The target is a SAM-dependent methyltransferase from Streptomyces buecherae.

Target sequence: MADQVAVRTAALDTALLEAAATGRTQVVPLACGMDARAYRLDWPAGTRVFQVDFEAVLDFRTRALRAAGASPRCEVVDVATDLREDWGAAFRAAGFDPTARTAWLAEGLVYGLPSVAADGLLDAISALSAPGSTLALDHGEDGELSRAARTAVSPDFTDLWRGGPRTDLDVWFRRGGWAPLIRDIGLVAVEYGRPTPKAFDPRRAGTGRRGWLIQAMRQPLPAGDVPQGLAGASAP

Starting minibinder: MKDFIKKLFKFAKEFLKELLKNKELNFYEFLSAVNFYRNYSDILDKKDKEEFEDLLDKGYDFLKKNDLLFYYDN

Predicted complex (target, then binder):
Amino acid sequence: MADQVAVRTAALDTALLEAAATGRTQVVPLACGMDARAYRLDWPAGTRVFQVDFEAVLDFRTRALRAAGASPRCEVVDVATDLREDWGAAFRAAGFDPTARTAWLAEGLVYGLPSVAADGLLDAISALSAPGSTLALDHGEDGELSRAARTAVSPDFTDLWRGGPRTDLDVWFRRGGWAPLIRDIGLVAVEYGRPTPKAFDPRRAGTGRRGWLIQAMRQPLPAGDVPQGLAGASAP
Amino acid sequence: MKDFIKKLFKFAKEFLKELLKNKELNFYEFLSAVNFYRNYSDILDKKDKEEFEDLLDKGYDFLKKNDLLFYYDN
């Protein structure tokens, strides 16, 4: 199975399964698309996977999985919502329990969001996350998307694919109350005994960009009722 | 597992084609297709990879032409 999926995917699979095995019975792949993890991974007993996307995507996904003869390997809960909106109510209505530890996944998502939207997403995840919840995501250059995005644009390559947070990733997570572990995809590939993906090989394309895999843990809130600082509220 | 994922590729391809034909593809649907390809494309033979990549290129061109690449406003 691992040899049939990209290194990024295999590493995120491991992160989710380990999180689920150690007390996170709610798993949330945000903007899940055609993600098949609920149907292909061996989840611990009691795991619920909340599949989150627009209604049209979830409807198509359901038809595709049914036609493929797939059966889920865990309880699956579909949450049809727009992640740019206030989606916490939709989650609670679907039976999500914010007091239970959650394993969040944001695969292929954050780098495509404006910075205000990325901040809002982390805020929403944080508000729904009990301490000890985890967040796994990838960030940085997507080889196919980045290549396509650069075809008609100026030589300043770093601005084209820098959707997502405007601050350093470590700062962004810690300001949101998360303790991150940020890893270079090339190092992860070595751990899996695989070559560095071409999109993240510094010797290719002259991009100089790195791919990042992140696992972060939700920290306890500080004692007392000290307000956190203001987050940005406006789109650019 | 291979057969299951190959069937999903077939449906994802048809979904993306229909969205493009109807001029309804949005950035999130495109990202979903890109991510699905990135996750599982090693299961595909060369012909099927090239076919899906061509479709992704068409999706990108559509989004760029219509100024839909990075953000959605109402």

All structures and effects on binding described here are computed predictions, not measurements.

## Mutant 1: F15I, L31H, R38I

In the starting binder, Phe15 rests on target Phe60, and Leu31 grazes target Gly108 and Gly112. Binder Arg38 hydrogen-bonds to target Tyr111 but lies near the like charge of target Arg8.

Together, the mutations raise predicted affinity, and this mutant becomes the running best. The binder shifts: Ile15 meets target Phe60, Arg63 and Ala64, while His31 and Ile38 make only light contact. Relief of charge repulsion may help, but this mutant cannot separate the three effects.

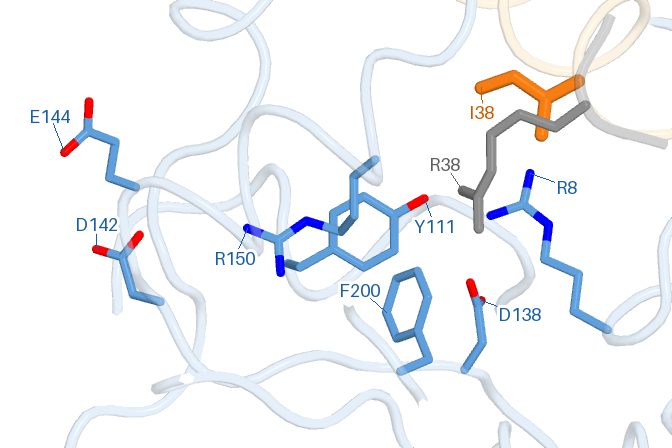
R38I near target Arg8 and Tyr111, with the old side chain gray, the new one orange and target residues blue. In every panel, a dashed line is a polar contact in that particular model; only those that persist from model to model count as bonds in the text.

## Mutant 2: N35H

Asn35, on the binder's second helix, hydrogen-bonds to target Arg8 and the backbone of target Gly108.

The computed verdict on N35H is strongly destabilizing for binding. Histidine still touches Gly108 but makes neither bond, and binder Asn39 loses its bonds to target Ala6 and Thr9. The larger ring probably disturbs the neighboring polar network.

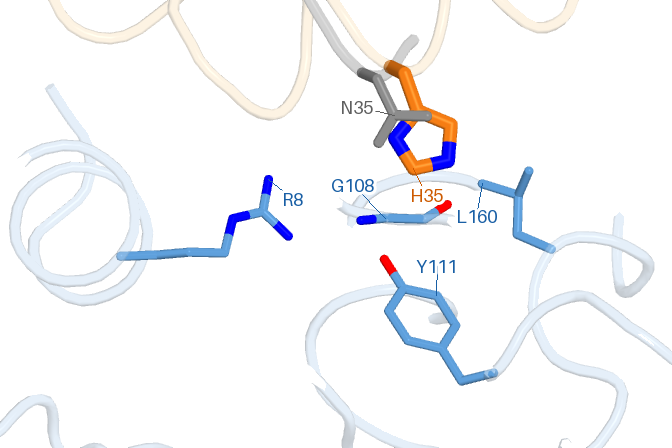
N35H beside target Arg8, Gly108 and Tyr111.

## Mutant 3: I15F

This mutation restores the original residue on the binder's first helix, where Ile15 contacts target Phe60, Arg63 and Ala64.

Set against the running best, the predicted affinity of I15F comes out behind. Phenylalanine reaches only Phe60, and binder Phe11 and Leu16 lose contacts too. The more compact isoleucine seems to let this helix settle against the target.

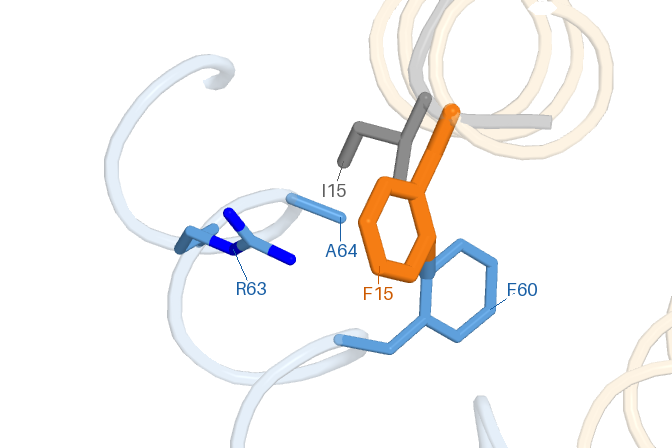
I15F with target Phe60, Arg63 and Ala64.

## Mutant 4: K2Y, N39K

Binder Lys2 only brushes target Met1 and Gln4. Asn39, on the binder's second helix, hydrogen-bonds to target Arg8, Thr9 and Glu107, and backbone to backbone with target Ala6.

The model says this pair greatly weakens the interface. The binder moves, Tyr2 bonds to the backbone of target Ala2, and Lys39 bonds only to the backbone of Glu107. Losing the asparagine's network is the likely cost, though neither mutation is tested alone.

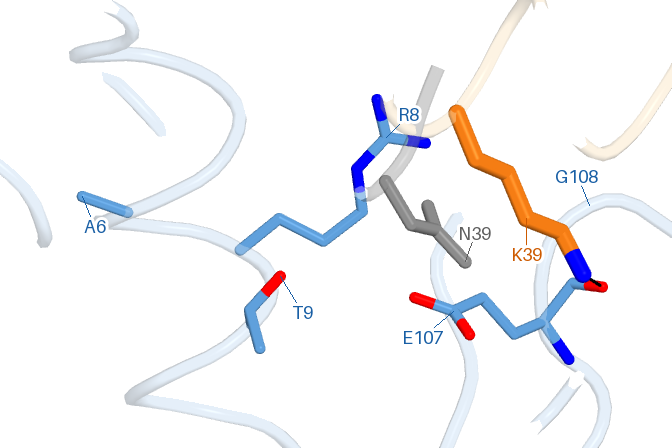
N39K among target Ala6, Arg8, Thr9 and Glu107.

## Mutant 5: F70L, Y72E

In the binder's C-terminal loop, Phe70 grazes target Arg162, and Tyr72 lies against target Arg84 and Leu113.

With F70L and Y72E, the design is predicted to bind worse. Leu70 finds no lasting contact, and Glu72 keeps Arg84 but loses Leu113. A carboxylate is probably a poor substitute for an aromatic ring beside leucine, although F70L may also contribute.

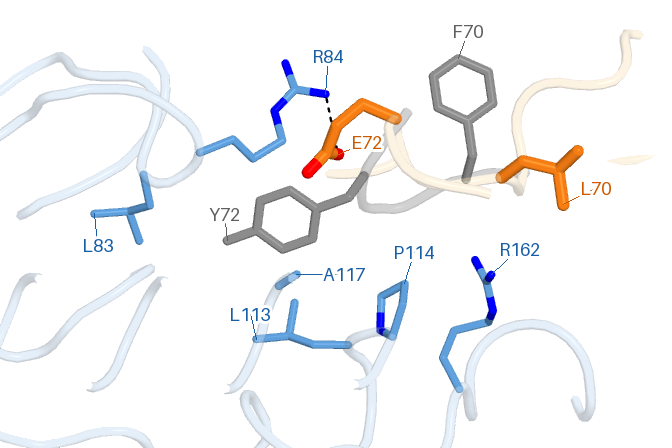
Y72E and F70L near target Arg84, Leu113 and Arg162.

## Mutant 6: K7V

Lys7, on the binder's first helix, leans on target Ala68.

K7V lowers this binder's predicted affinity. Valine still touches Ala68, while distant binder residues Leu56 and Tyr60 lose contact with target Val153 and Asp156, respectively. Valine generally suits helices less well than lysine, but the local contacts do not explain the result.

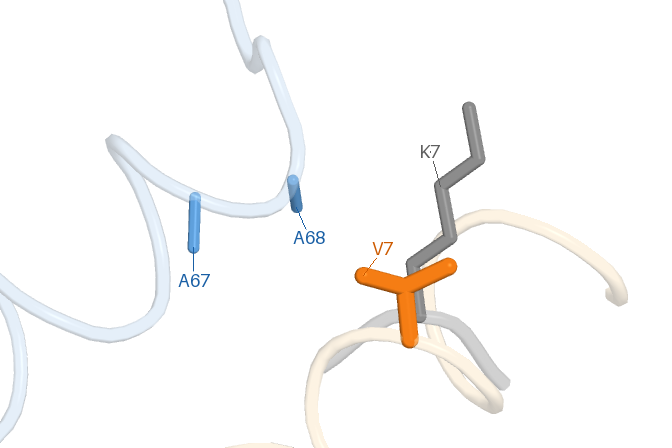
K7V beside target Ala67 and Ala68.

## Mutant 7: N35H, N39T, Y72E

Binder Asn35 and Asn39 supply hydrogen bonds around target Arg8, Thr9, Glu107 and Gly108, while binder Tyr72 covers target Arg84 and Leu113.

The combination is predicted to be severely destabilizing for binding. The model cannot place this binder reliably, so there are no new contacts to interpret. N35H is already costly alone, and the other mutations may add to that cost.

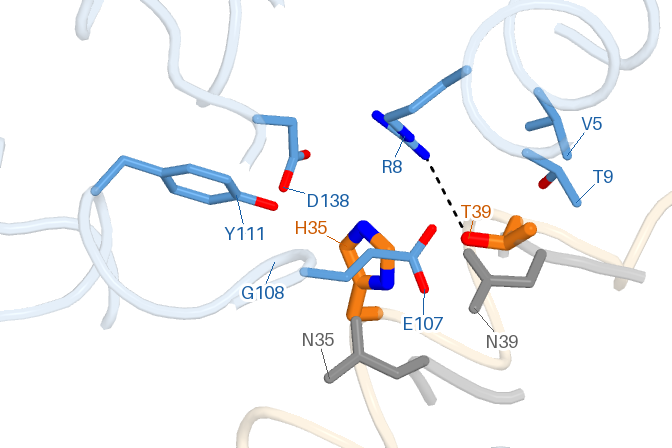
N39T and N35H with target Arg8, Thr9, Glu107 and Gly108.

## Mutant 8: E29V, S32F, L56Y

On the binder's second helix, Glu29 touches target Ala56, and Ser32 sits against target Gly33. On its third, Leu56 contacts target Val153 and Phe157.

In predicted affinity, this mutant falls far behind the running best, and no dependable binding arrangement emerges. Phenylalanine may be too bulky for the space serine occupies against Gly33, but no single mutation can be blamed.

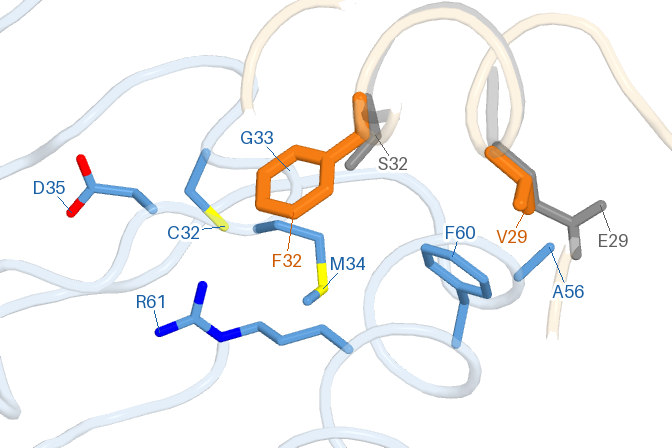
S32F and E29V, laid onto the earlier design's pose, near target Gly33 and Ala56.

## Mutant 9: E29D, I38A

Both mutations shorten side chains on the binder's second helix, where Glu29 contacts target Ala56 and Ile38 skims target Ala6 and Arg8.

According to the model, they weaken the interface considerably. The binder shifts, Asp29 only just reaches target Val57, and Ala38 has no steady partner. Binder Asn35 also loses its bond to Arg8. The shorter side chains may leave the helix less well supported.

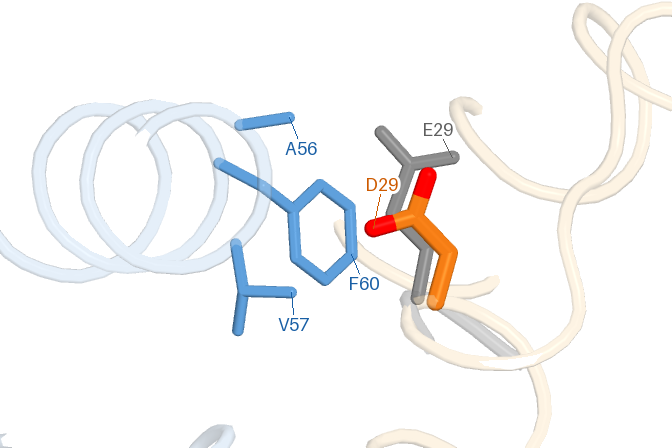
E29D facing target Ala56, Val57 and Phe60.

## Mutant 10: M1F, N35M

Met1, at the binder's N-terminus, touches target Arg40, and binder Asn35 bonds to target Arg8 and Gly108.

With M1F and N35M, predicted binding ends up much worse. Phe1 adds contact with target Val5, but Met35 merely rests on Gly108, and binder Asn39 loses its bonds to target Ala6 and Thr9. The resemblance to N35H suggests that position 35 is the main problem.

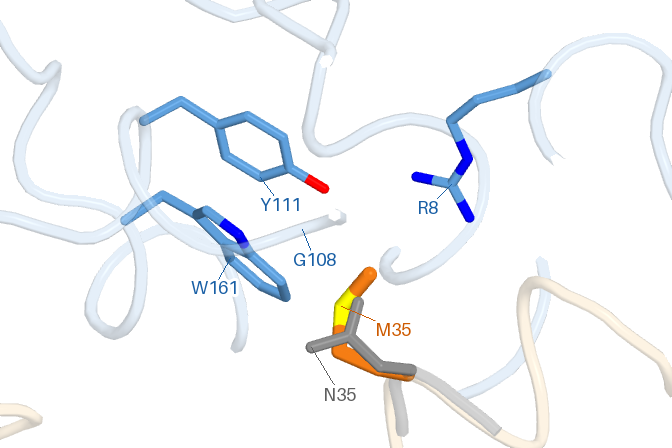
N35M beside target Arg8, Gly108 and Tyr111.

## Mutant 11: H31L

His31, carried on the binder's second helix since mutant 1, makes only glancing contact with target Gly108.

Restoring leucine raises predicted affinity, giving a new running best that retains F15I and R38I. Leu31 itself just brushes target Phe157, but binder Phe30, Val34 and Tyr60 gain contact with target Val153. The benefit may be indirect, and it comes despite binder Asn35 losing its bonds to target Arg8 and Gly108. A favorable group of mutations can evidently contain one worth undoing.

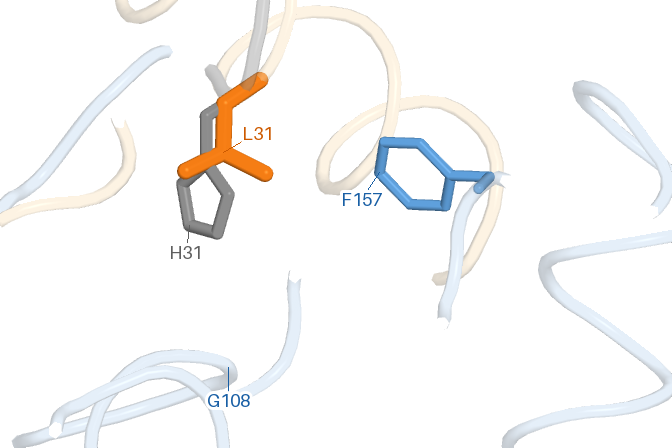
H31L with target Gly108 and Phe157.

## Mutant 12: V34W, I38Q

On the binder's second helix, Val34 contacts target Val153 and Phe157, and Ile38 now rests on target Ala149.

The computed verdict on this pair is destabilizing for binding. Trp34 reaches target Ala149, Phe157 and Trp161 but gives up Val153, as does binder Phe30. Gln38 only grazes target Ala6 and Arg8. Added bulk at one position and polarity at the other may both upset the nonpolar fit.

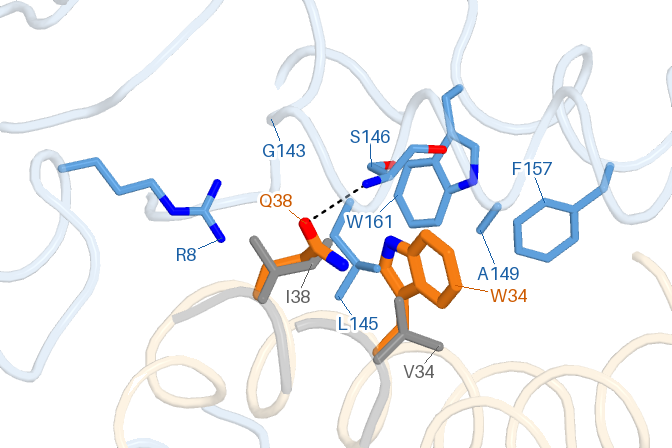
V34W and I38Q near target Arg8, Ala149, Phe157 and Trp161.

## Mutant 13: E29S, N39A, Y40W

Binder Glu29 touches target Ala56, and binder Asn39 bonds to target Ala6, Arg8, Thr9 and Glu107. Its neighbor Tyr40 contacts target Val5 and Thr9 and hydrogen-bonds to target Arg40.

Against the running best, predicted affinity comes out far behind. The binder shifts, and Ser29 bonds to target Asp53. Of the old hydrogen bonds, Ala39 keeps only the backbone link to Ala6, and Trp40 no longer bonds to Arg40. Losing the amide and hydroxyl plausibly outweighs the new bond.

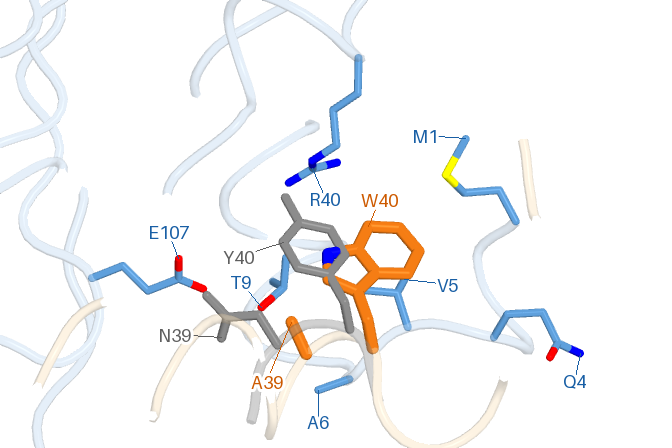
N39A and Y40W among target Val5, Ala6, Thr9, Arg40 and Glu107.

## Mutant 14: K2E, E29I

Binder Lys2 has no steady contact with the target, and binder Glu29 touches only target Ala56.

The model says these mutations strengthen the interface, and both join the running best. Glu2 remains out of contact, whereas Ile29 spans target Ala56, Val57 and Phe60, and binder Asn35 regains its hydrogen bonds. Matching a nonpolar patch with a nonpolar side chain is the likeliest explanation, though K2E may contribute. Valine here failed in mutant 8, but alongside two bulky mutations.

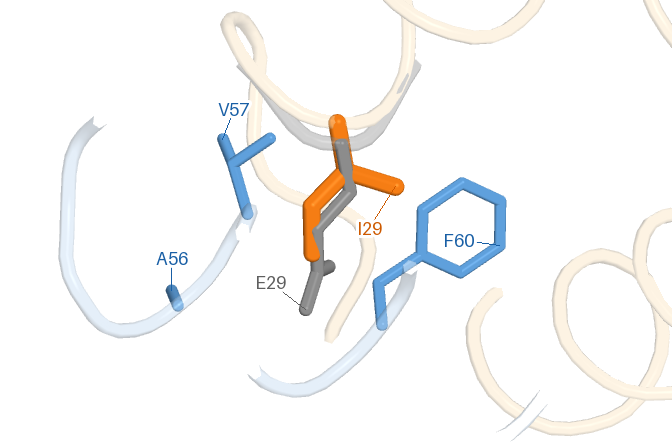
E29I facing target Ala56, Val57 and Phe60.

## Mutant 15: I15F

In the updated running best, binder Ile15 still contacts target Phe60, Arg63 and Ala64.

As for I15F in this setting, the design is expected to bind much worse. Phe15 again reaches only Phe60, binder Leu16 loses that residue, and binder Glu18 loses its salt bridge to Arg63. The ring seems to disrupt its neighbors, and the broken salt bridge may explain the larger penalty this time.

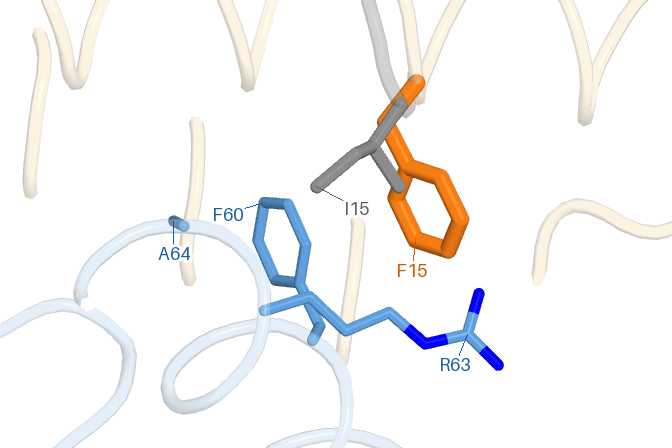
I15F beside target Phe60, Arg63 and Ala64.

## Mutant 16: Y72E

Binder Tyr72 now nestles among target Phe54, Arg84, Leu109 and Leu113.

On its own, Y72E lowers predicted affinity. Glutamate retains only faint contact with Arg84 and forms no salt bridge. This mostly hydrophobic patch appears to favor a broad ring over a charge complementary to its arginine.

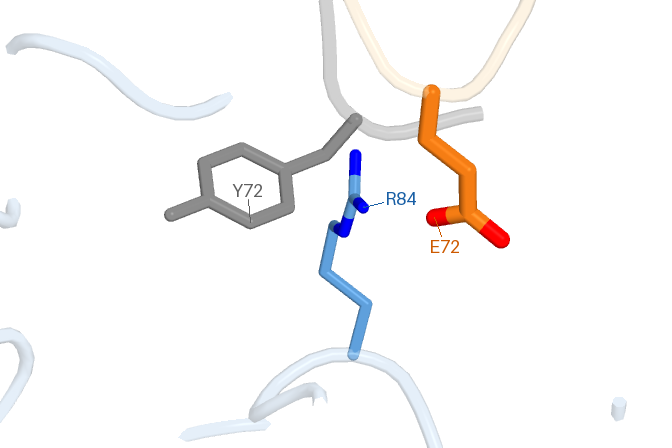
Y72E near target Arg84, with the old binder laid onto the new pose.

## Mutant 17: L8M

Leu8, on the binder's first helix, fits against target Met34, Ala64 and Leu65.

The prediction for L8M is destabilizing for binding. The new methionine keeps Met34 and Leu65 but loses Ala64, and binder Tyr71 slips away from target Asp159 and Leu160. Both side chains are hydrophobic, so leucine's branched shape probably makes the difference.

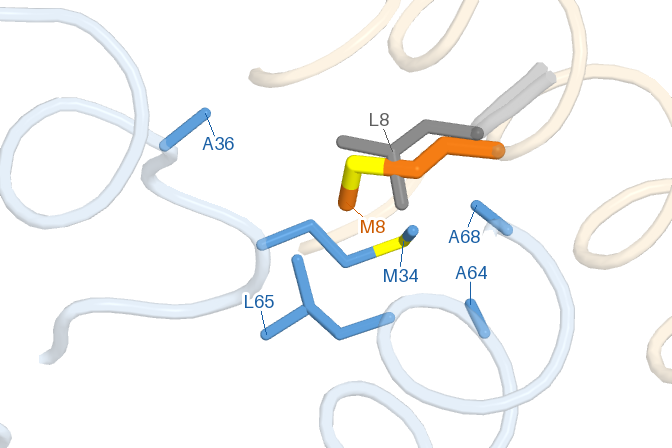
L8M among target Met34, Ala64 and Leu65.

## Mutant 18: I15F, N39T, Y60H

Binder Ile15 contacts target Phe60, Arg63 and Ala64, while binder Asn39 bonds to target Ala6, Arg8, Thr9 and Glu107. Tyr60, on the binder's third helix, rests on target Phe157.

This mutant's computed affinity trails far behind the running best. His60 adds hydrogen bonds to target Asp156 and Asp159, but Phe15 touches only Phe60, and Thr39 bonds only to Arg8. The losses at positions 15 and 39 likely dominate, leaving the effect of Y60H alone unknown.

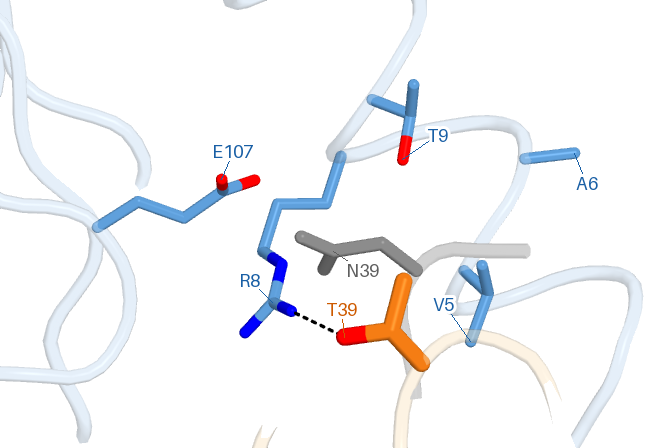
N39T among target Val5, Ala6, Arg8, Thr9 and Glu107.

## The resulting design

The overall best is mutant 14, which carries K2E, F15I, E29I and R38I and is predicted to bind far better than the starting design.

Final sequence: MEDFIKKLFKFAKEILKELLKNKELNFYIFLSAVNFYINYSDILDKKDKEEFEDLLDKGYDFLKKNDLLFYYDN

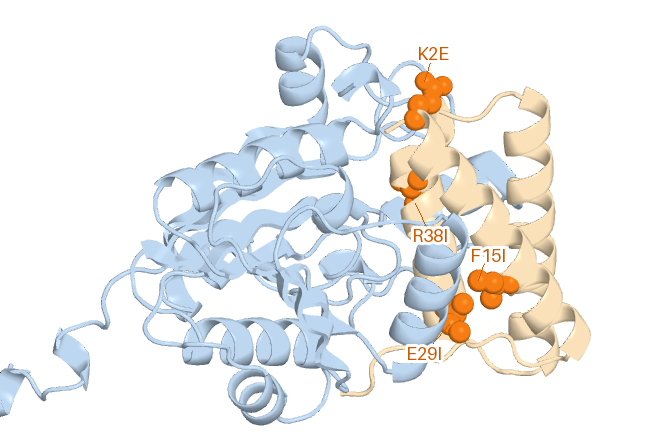
The whole final complex, with the target pale blue, the binder pale orange and side chains that differ from the start as orange spheres.

## What this target wants

The predictions favor branched hydrophobic side chains along the target surface from Ala56 to Leu65: leucine at binder position 8 and isoleucine at 15 and, probably, 29. They also prefer tyrosine to glutamate at 72, against target Phe54, Leu109 and Leu113, as well as leucine to histidine at 31 and lysine to valine at 7. Isoleucine at 38 avoids a positive charge beside target Arg8, although its benefit is never isolated.

The polar part of the modelled interface rests on binder Asn35 and Asn39, whose short amides suit the site around target Arg8, Thr9, Glu107 and Gly108. Every mutant that replaces either is predicted to bind far worse. Binder Tyr40 adds a hydrogen bond to target Arg40, while salt bridges join binder Glu18 to target Arg63 and binder Lys64 to target Asp156 and Asp159.

The predictions argue most directly against phenylalanine at binder position 15, histidine at 35, methionine at 8 and glutamate at 72. Large aromatics at 32 and 34, and short polar residues at 29, also look unfavorable, though that evidence comes only from combined mutations.